User: The target is the Lcl C-terminal domain-containing protein from Betaproteobacteria.

Target sequence: MTTAHIPTVIGTPFAGGFYAGTVRIEGALHALIVAPKAEGQHEAARWNGSTDEVTGALSYNDGLANTKAMAADGSKLAQWALELNIGGFSDWYLPSLDELEILYRNLKPTEEKNYCWARSGINLHADEPTAPYTPDFPMQTTAKAFRSGGAEAFDPAWHWSSTQHAAHGSCAWMQDFSNGSQHDGRKGSEYRARAVRRIAIQ

Starting nanobody, numbered sequentially along the chain: QVQLVQSGGGLVQAGGSLRLSCAASVRLDDDYLLGWYRQAPGKQRELVADIGGFGSTNYADSGKGRFTISRDNAKNTVYLQMNRLKPEDTAVYYCHAQDRRDTTRQAWGQGTQVTVSS

Predicted starting complex, target first:
């Protein structure tokens, strides 16, 4: 896939899924593509079969690296993501925490007020400068399919990231798609996950 | 349904400290998010702090560095330690519990008044 013709409108069908924004990984911008809900959402999954620390799953912005580390440790959720074939693509993975934040910021499903203070809405791996969340910002997405009731909408519920918690190795980071809160969750508990892929931009 | 019973609060001079407590009627497992909110007269209810099952915390800027949330799973209780209180902290404080597996399952405490005199 070349870097030409990356969509500018959030939610545009693109590259096996939907354009969800950009993330900076190793100094390079990438288009972030969220999988279709029917094929790329796991309804309830453990982050891993063990709560032991997983070496190499600590990146805040490289969900592919995290997902590979999880799968190498035996995570069925990560293996599921890496085995997906959607739209002819097989490079799907579980979003890191900062990738998941970009999904919330751009694809927030409801009009509920934001009140998460974890990381304050500042995302150092977003392309453009971010600001802390306010009760009214980010707003509900304008992407019709991703608004609550739409076929692609995130459920207004907690979703796994692939980012293990650095201080609490039995836990991994999550984000609540109702209001943007971020917290750790126990790796053995079952939560939703949604696969993404990325395309480098020149 | 989880019921939450609050204790603590009251009148304190600026610079003082208070500890709020909130006890749950049943054991809350690690998947519950526990928190404290407050509502001053004429204002919307706002988050003060919350805490996950393994101690991850968030703090609103207004109390950051002065307030500490903690949970004691053996007592099914969440606490808010409030130090260096300011008149602006005057509000009714509410504890909250949410089952993160199903966010429609949540409960609020009855509220307790905190009044900070100048």
């Amino acid at each position: 896939m070349t870097t030409a013709h990356i969509p500018t409108v959030i939610g545009t069908p693109f590259a096996g899924g939907f354009y969800a924004g950009t993330v900076r990984i190793e100094g390079a911008l990438h288009a972030l593509i969220v999988a279709p809900k029917a094929e790329g959402q796991h309804e309830a999954a453990r982050w891993n079969g063990s709560t032991d620390e997983v070496t190499g799953a600590l990146s805040y912005n490289d969900g592919l690296a995290n997902t590979k580390a999880m799968a190498a440790d035996g995570s069925k959720l990560a293996q599921w993501a890496l085995e997906l074939n959607i739209g002819g693509f097989s490079d799907w993975y579980l979003p890191s925490l900062d990738e998941l934040e970009i999904l919330y910021r751009n694809l927030k499903p409801t009009e509920e007020k934001n009140y998460c203070w974890a990381r304050s809405g500042i995302n150092l791996h977003a392309d453009e400068p971010t600001a802390p969340y306010t009760p009214d910002f980010p707003m509900q997405t304008t992407a019709k399919a991703f608004r609550s009731g739409g076929a692609e909408a995130f459920d207004p519920a907690w979703h796994w990231s692939s980012t293990q918690h650095a201080a609490h190795g039995s836990c991994a980071w999550m984000q609540d798609f109702s209001n943007g809160s971020q917290h750790d969750g126990r790796k053995g508990s079952e939560y939703r996950a949604r696969a993404v892929r990325r395309i480098a931009i020149q | 349904q989880v019921q939450l019973v609050q204790s603590g609060g009251g009148l304190v001079q600026a610079g003082g400290s208070l500890r709020l407590s909130c006890a749950a009627s049943v054991r809350l497992d690690d998947d519950y998010l526990l928190g404290w909110y407050r509502q001053a007269p004429g204002k919307q209810r706002e988050l003060v702090a919350d805490i996950g099952g393994f101690g991850s915390t968030n703090y609103a800027d207004s109390g950051k560095g002065r307030f500490t949330i903690s949970r004691d799973n053996a007592k099914n209780t969440v606490y808010l330690q409030m130090n260096r209180l300011k008149p602006e902290d005057t509000a009714v404080y509410y504890c909250h519990a949410q089952d993160r597996r199903d966010t429609t399952r949540q409960a609020w405490g009855q509220g307790t008044q905190v009044t900070v005199s100048s």

Advisor: All structures and outcomes discussed here are computed predictions, with no experimental measurement behind them.

User: What does D50->L + R101->M do to the nanobody?

Advisor: D50, in CDR2, hydrogen-bonds to and packs against target H183, while R101, in CDR3, rests on target Y191. The pair brings a large predicted loss, and the model finds no reliable placement for the nanobody. Removing the polar partner of H183 may be responsible, but the two swaps cannot be separated here.

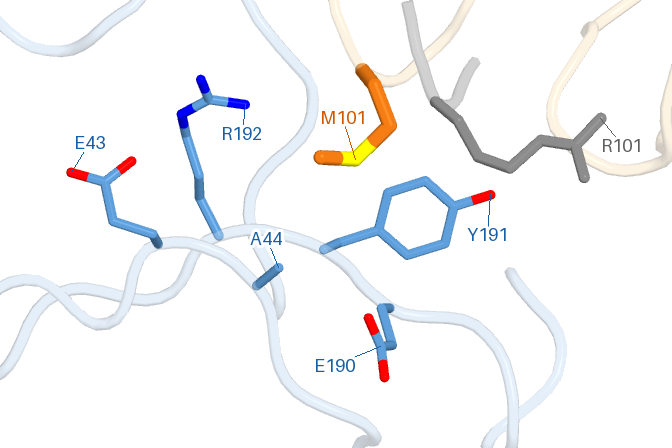
R101->M near target E190, Y191 and R192, with the old side chain gray, the new one orange and target residues blue. Each close-up shows one of several predicted models, with close polar atoms joined by dashes; the text counts only contacts that most of the models share.

User: What about S56->R + T103->Y?

Advisor: S56, in CDR2, makes a backbone hydrogen bond to target H183 and lies against D184. T103, in CDR3, only grazes target P156 and W158. Predicted binding is reduced. R56 forms a salt bridge with target D184 and a hydrogen bond to H168, and Y103 meets target P156, A157 and R192. However, binder D50 stops packing on H183, so the larger side chains may shift the fit.

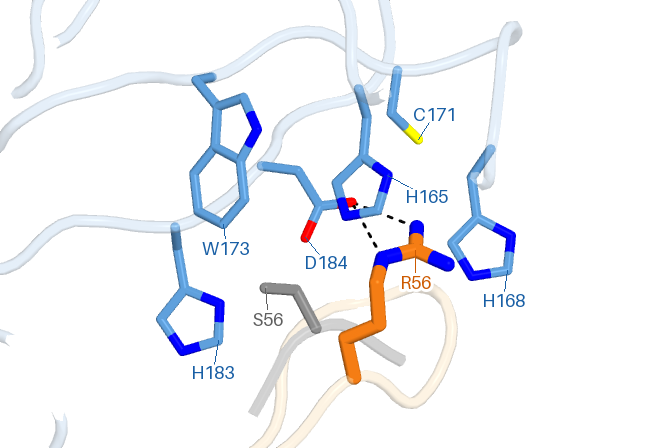
S56->R among target H165, H168, W173, H183 and D184.

User: And D50->Y?

Advisor: This replaces only the aspartate bonded to target H183. The variant is far less likely to bind, by the model, and has no dependable binding orientation. A bulky ring probably cannot fit where the short carboxylate meets the histidine.

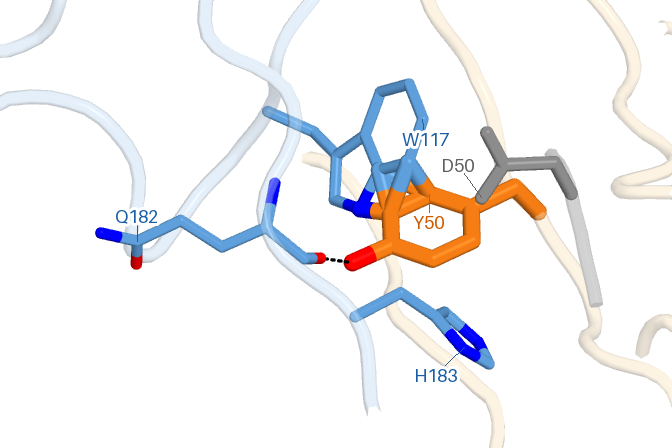
D50->Y beside target W117, Q182 and H183.

User: How does Y59->N fare?

Advisor: Y59, in CDR2, just brushes target W117. The swap gives a predicted gain and becomes the baseline. N59 makes a backbone-to-backbone hydrogen bond with target A118. That bond does not use the side chain, so any benefit is probably indirect, perhaps through a small shift of the chain.

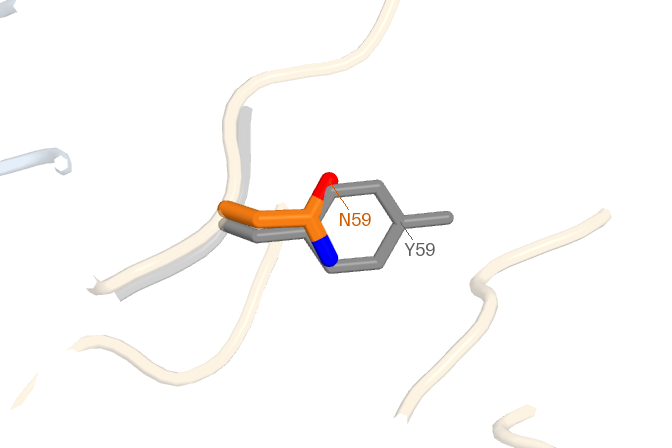
Y59->N, with no target residue near enough to be drawn.

User: What happens with N58->E?

Advisor: N58, in CDR2, packs on target W117 and hydrogen-bonds to W117, H183 and the backbone of Q182. The swap is predicted to destabilize the complex severely. E58 keeps the W117 contacts but loses both other bonds. Glutamate is longer and lacks the amide's hydrogen-bond donor, which likely prevents it from bridging these residues.

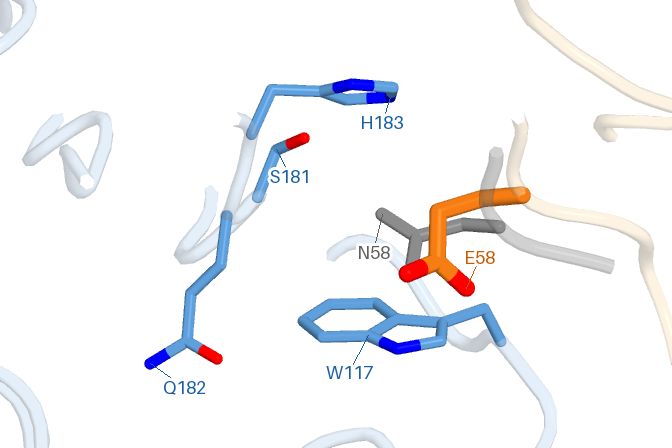
N58->E near target W117, Q182 and H183.

User: What about D30->L + R101->L?

Advisor: In the baseline, D30 of CDR1 forms a salt bridge with target R186, and R101 lies on target Y191. This variant is predicted to bind much more weakly. L101 still packs on Y191, whereas L30 has no lasting contact. The missing salt bridge is a plausible cause, though neither swap is seen alone.

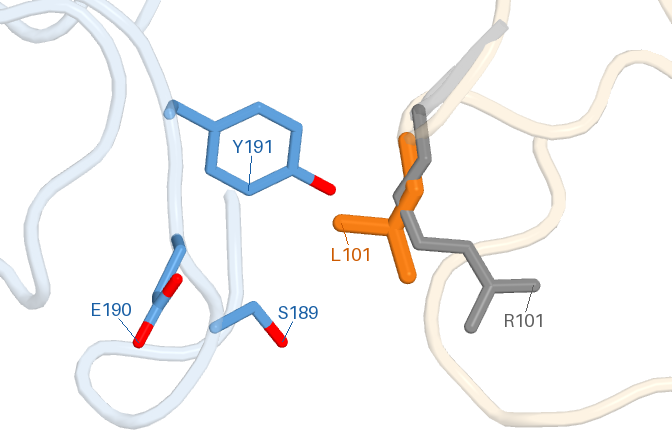
R101->L beside target S189, E190 and Y191.

User: And R100->A?

Advisor: R100, in CDR3, packs against target W158, M174 and Y191 and hydrogen-bonds to the backbone of D184. The result is a predicted loss. A100 touches only W158 and Y191, and a lone methyl group probably covers too little of these aromatic rings.

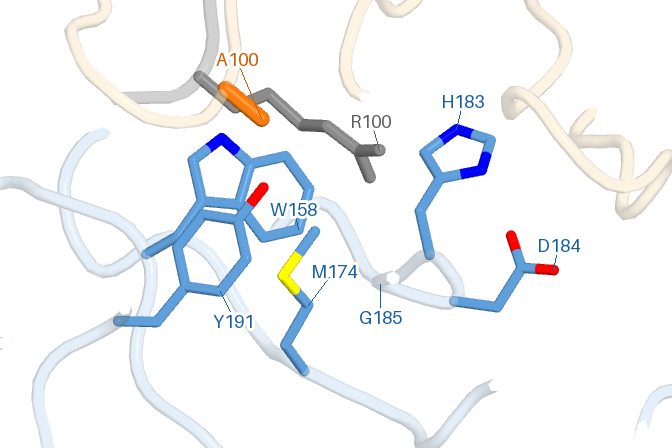
R100->A among target W158, M174, D184 and Y191.

User: What does D50->Y + F54->Y do?

Advisor: D50 partners target H183, and F54, in CDR2, packs on target C171 and R186. Predicted binding is sharply reduced, with no trustworthy arrangement of the complex. D50->Y does the same by itself on the starting design, so this says little about the added hydroxyl at position 54.

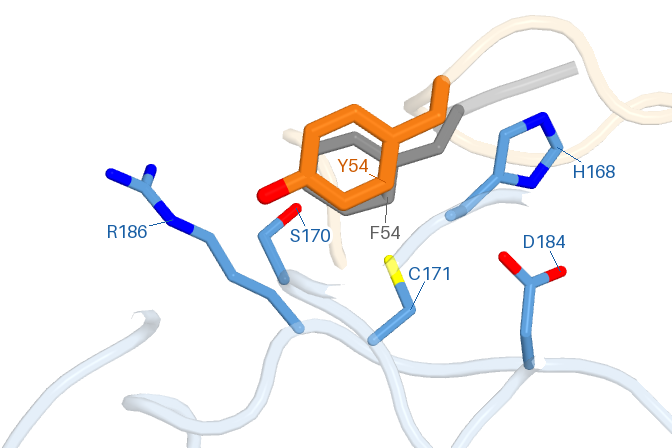
F54->Y near target H168, C171, D184 and R186.

User: How about L33->G?

Advisor: L33, in CDR1, sits against target W158 and H183. The predicted loss is large. G33 makes no consistent contact with the target. Removing the side chain likely leaves a gap beside the two rings and may also loosen the binder's backbone.

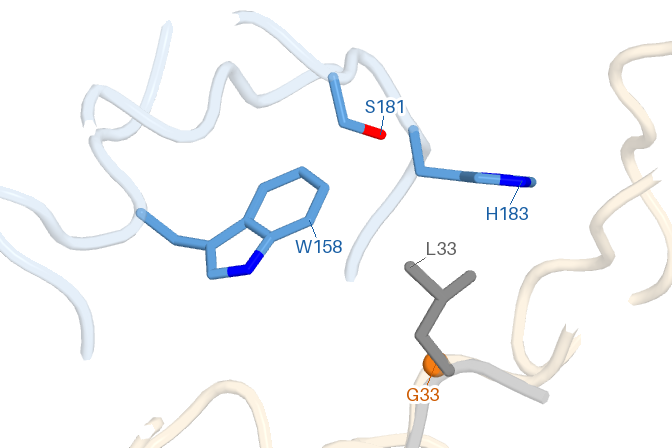
L33->G near target W158, S181 and H183.

User: And L33->V?

Advisor: Valine replaces the same leucine against target W158 and H183. By the model, the variant is much less likely to bind. V33 still reaches H183 but not W158, and binder Q98 loses its hydrogen bond to W158. Together with the glycine result, this suggests that the position needs leucine's length and bulk, and that being hydrophobic is not enough.

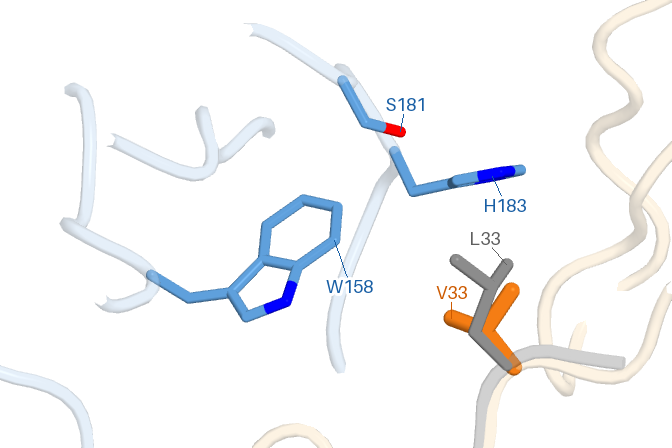
L33->V near target W158, S181 and H183.

User: What comes of N58->S?

Advisor: N58 links target W117, Q182 and H183 through hydrogen bonds. The swap is predicted to destabilize the complex greatly. S58 only skims target Y115, A118, Q182 and H183. Binder D50 also stops packing on H183, and binder D61 on A118. With serine apparently too short and glutamate too long or wrongly charged, asparagine seems closely matched to this site.

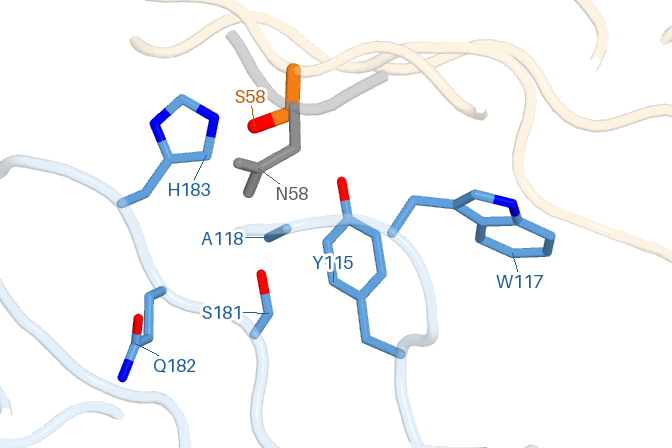
N58->S among target Y115, W117, A118, Q182 and H183.

User: What about D31->N + T103->P?

Advisor: D31, in CDR1, hydrogen-bonds to target S189 and Y191, while T103 lightly touches target P156, W158 and D176. Predicted binding is greatly reduced. N31 keeps both bonds and P103 packs on target A157, so the contacts do not explain the loss. Either the missing charge or proline's constraint on CDR3 could matter.

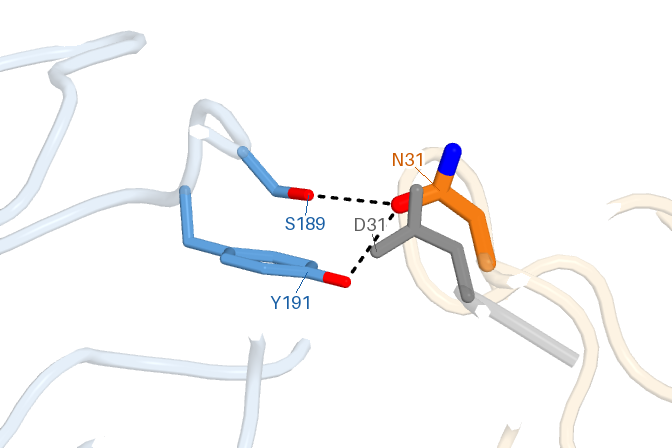
D31->N beside target S189 and Y191.

User: And I51->L?

Advisor: I51, in CDR2, makes only marginal contact with target H183. Predicted binding is essentially unchanged, and the baseline keeps isoleucine. L51 has the same faint contact, as might be expected of a similar side chain that contributes little to the interface.

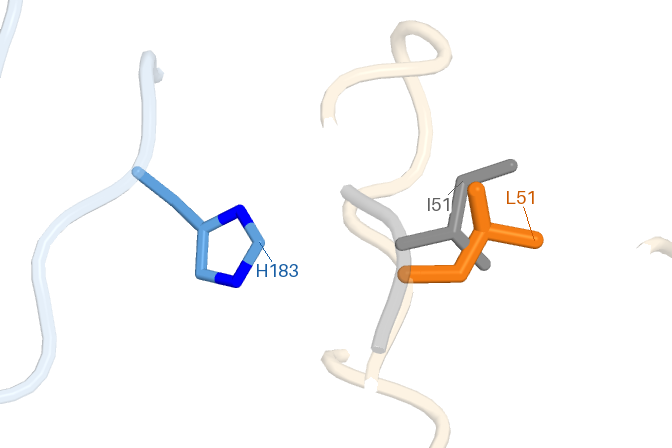
I51->L near target H183.

User: What does D50->S + I51->L give?

Advisor: D50 bonds to and packs on target H183, which I51 scarcely meets. The pair gives a large predicted loss. S50 keeps a hydrogen bond to H183 but not the packing, L51 stays marginal, and binder D61 loses contact with target A118. Since I51->L alone is neutral, D50->S is the likely cause. A hydrogen bond seems insufficient without aspartate's size or charge.

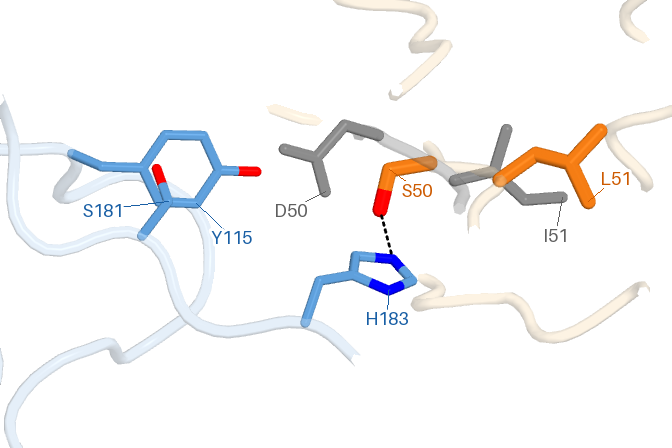
D50->S + I51->L near target Y115, S181 and H183.

User: How does R100->M fare?

Advisor: R100 lies against target W158, M174 and Y191 and bonds to the D184 backbone. This variant is predicted to bind more tightly and becomes the baseline. M100 packs on W158 and Y191 only. Elsewhere, binder F54 gains a backbone hydrogen bond to target H168, and binder L33 stops packing on W158, so that particular contact appears dispensable here. Alanine touches the same two rings as methionine, which suggests that the difference lies in coverage: a long, flexible side chain can fill the space, and methionine does so without burying a charge.

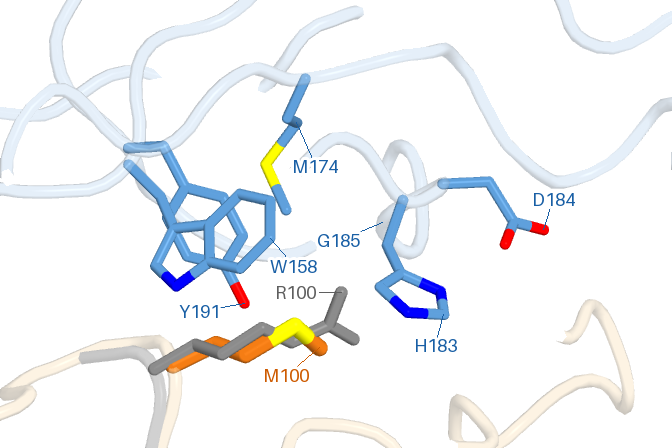
R100->M among target W158, M174, D184 and Y191.

User: What about S56->V + N59->Y?

Advisor: In the baseline, S56 hydrogen-bonds to target D184, and N59 now has no persistent target contact. The pair is predicted to stabilize the complex and is carried forward. V56 packs against target H165, W173, H183 and D184, and the restored Y59 makes a backbone-to-backbone hydrogen bond with target A118. Binder F54 gains packing on D184, and binder K64 on A118. Valine plausibly suits this patch of rings as a compact nonpolar group, but neither swap can take sole credit. The A118 bond evidently forms with either asparagine or tyrosine at 59.

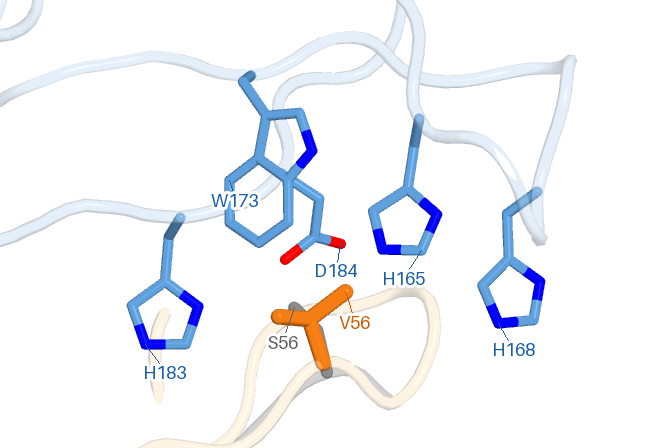
S56->V among target H165, H168, W173, H183 and D184.

User: Which design is best overall?

Advisor: The last variant is. It is predicted to bind far more tightly than the start, and its modelled interface is confident. With position 59 back to tyrosine, it differs from the start only by S56->V + R100->M.

Final sequence: QVQLVQSGGGLVQAGGSLRLSCAASVRLDDDYLLGWYRQAPGKQRELVADIGGFGVTNYADSGKGRFTISRDNAKNTVYLQMNRLKPEDTAVYYCHAQDMRDTTRQAWGQGTQVTVSS

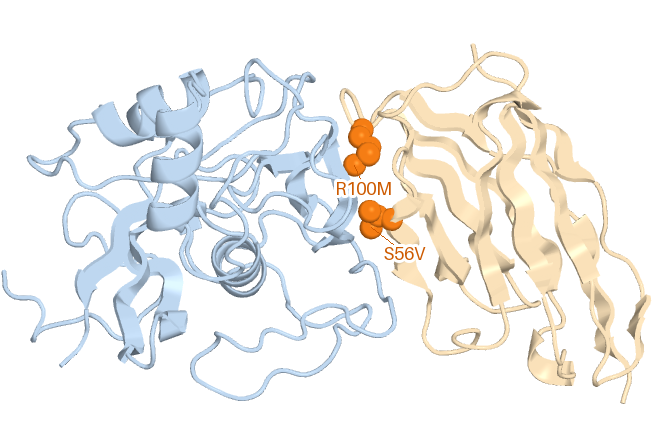
The whole final complex, with the target pale blue, the binder pale orange and the side chains that differ from the start as orange spheres.

User: What does this target want from a binder?

Advisor: The predictions favor a close fit around target H183. That means aspartate at binder position 50, asparagine at 58 to connect H183 with target W117 and Q182, and leucine at 33. Beside this core, they favor a long, uncharged side chain such as methionine at 100, against target W158 and Y191. A compact nonpolar residue such as valine at 56 appears to suit target H165 and W173, though it is seen only alongside another swap.

The final model also uses binder Y37 and L47 against target Y115, F54 against C171 and R186, Q98 against W158, and D31 and R101 against Y191. Their individual importance is not isolated. Position 51 tolerates leucine, and 59 contributes through its backbone.

The predictions argue against shrinking 33, cutting 100 down to alanine, or replacing D50 or N58. They also suggest caution with changes to the acidic residues at 30 and 31, large residues at 56 and 103, and proline at 103, all of which appear only in paired swaps with predicted losses.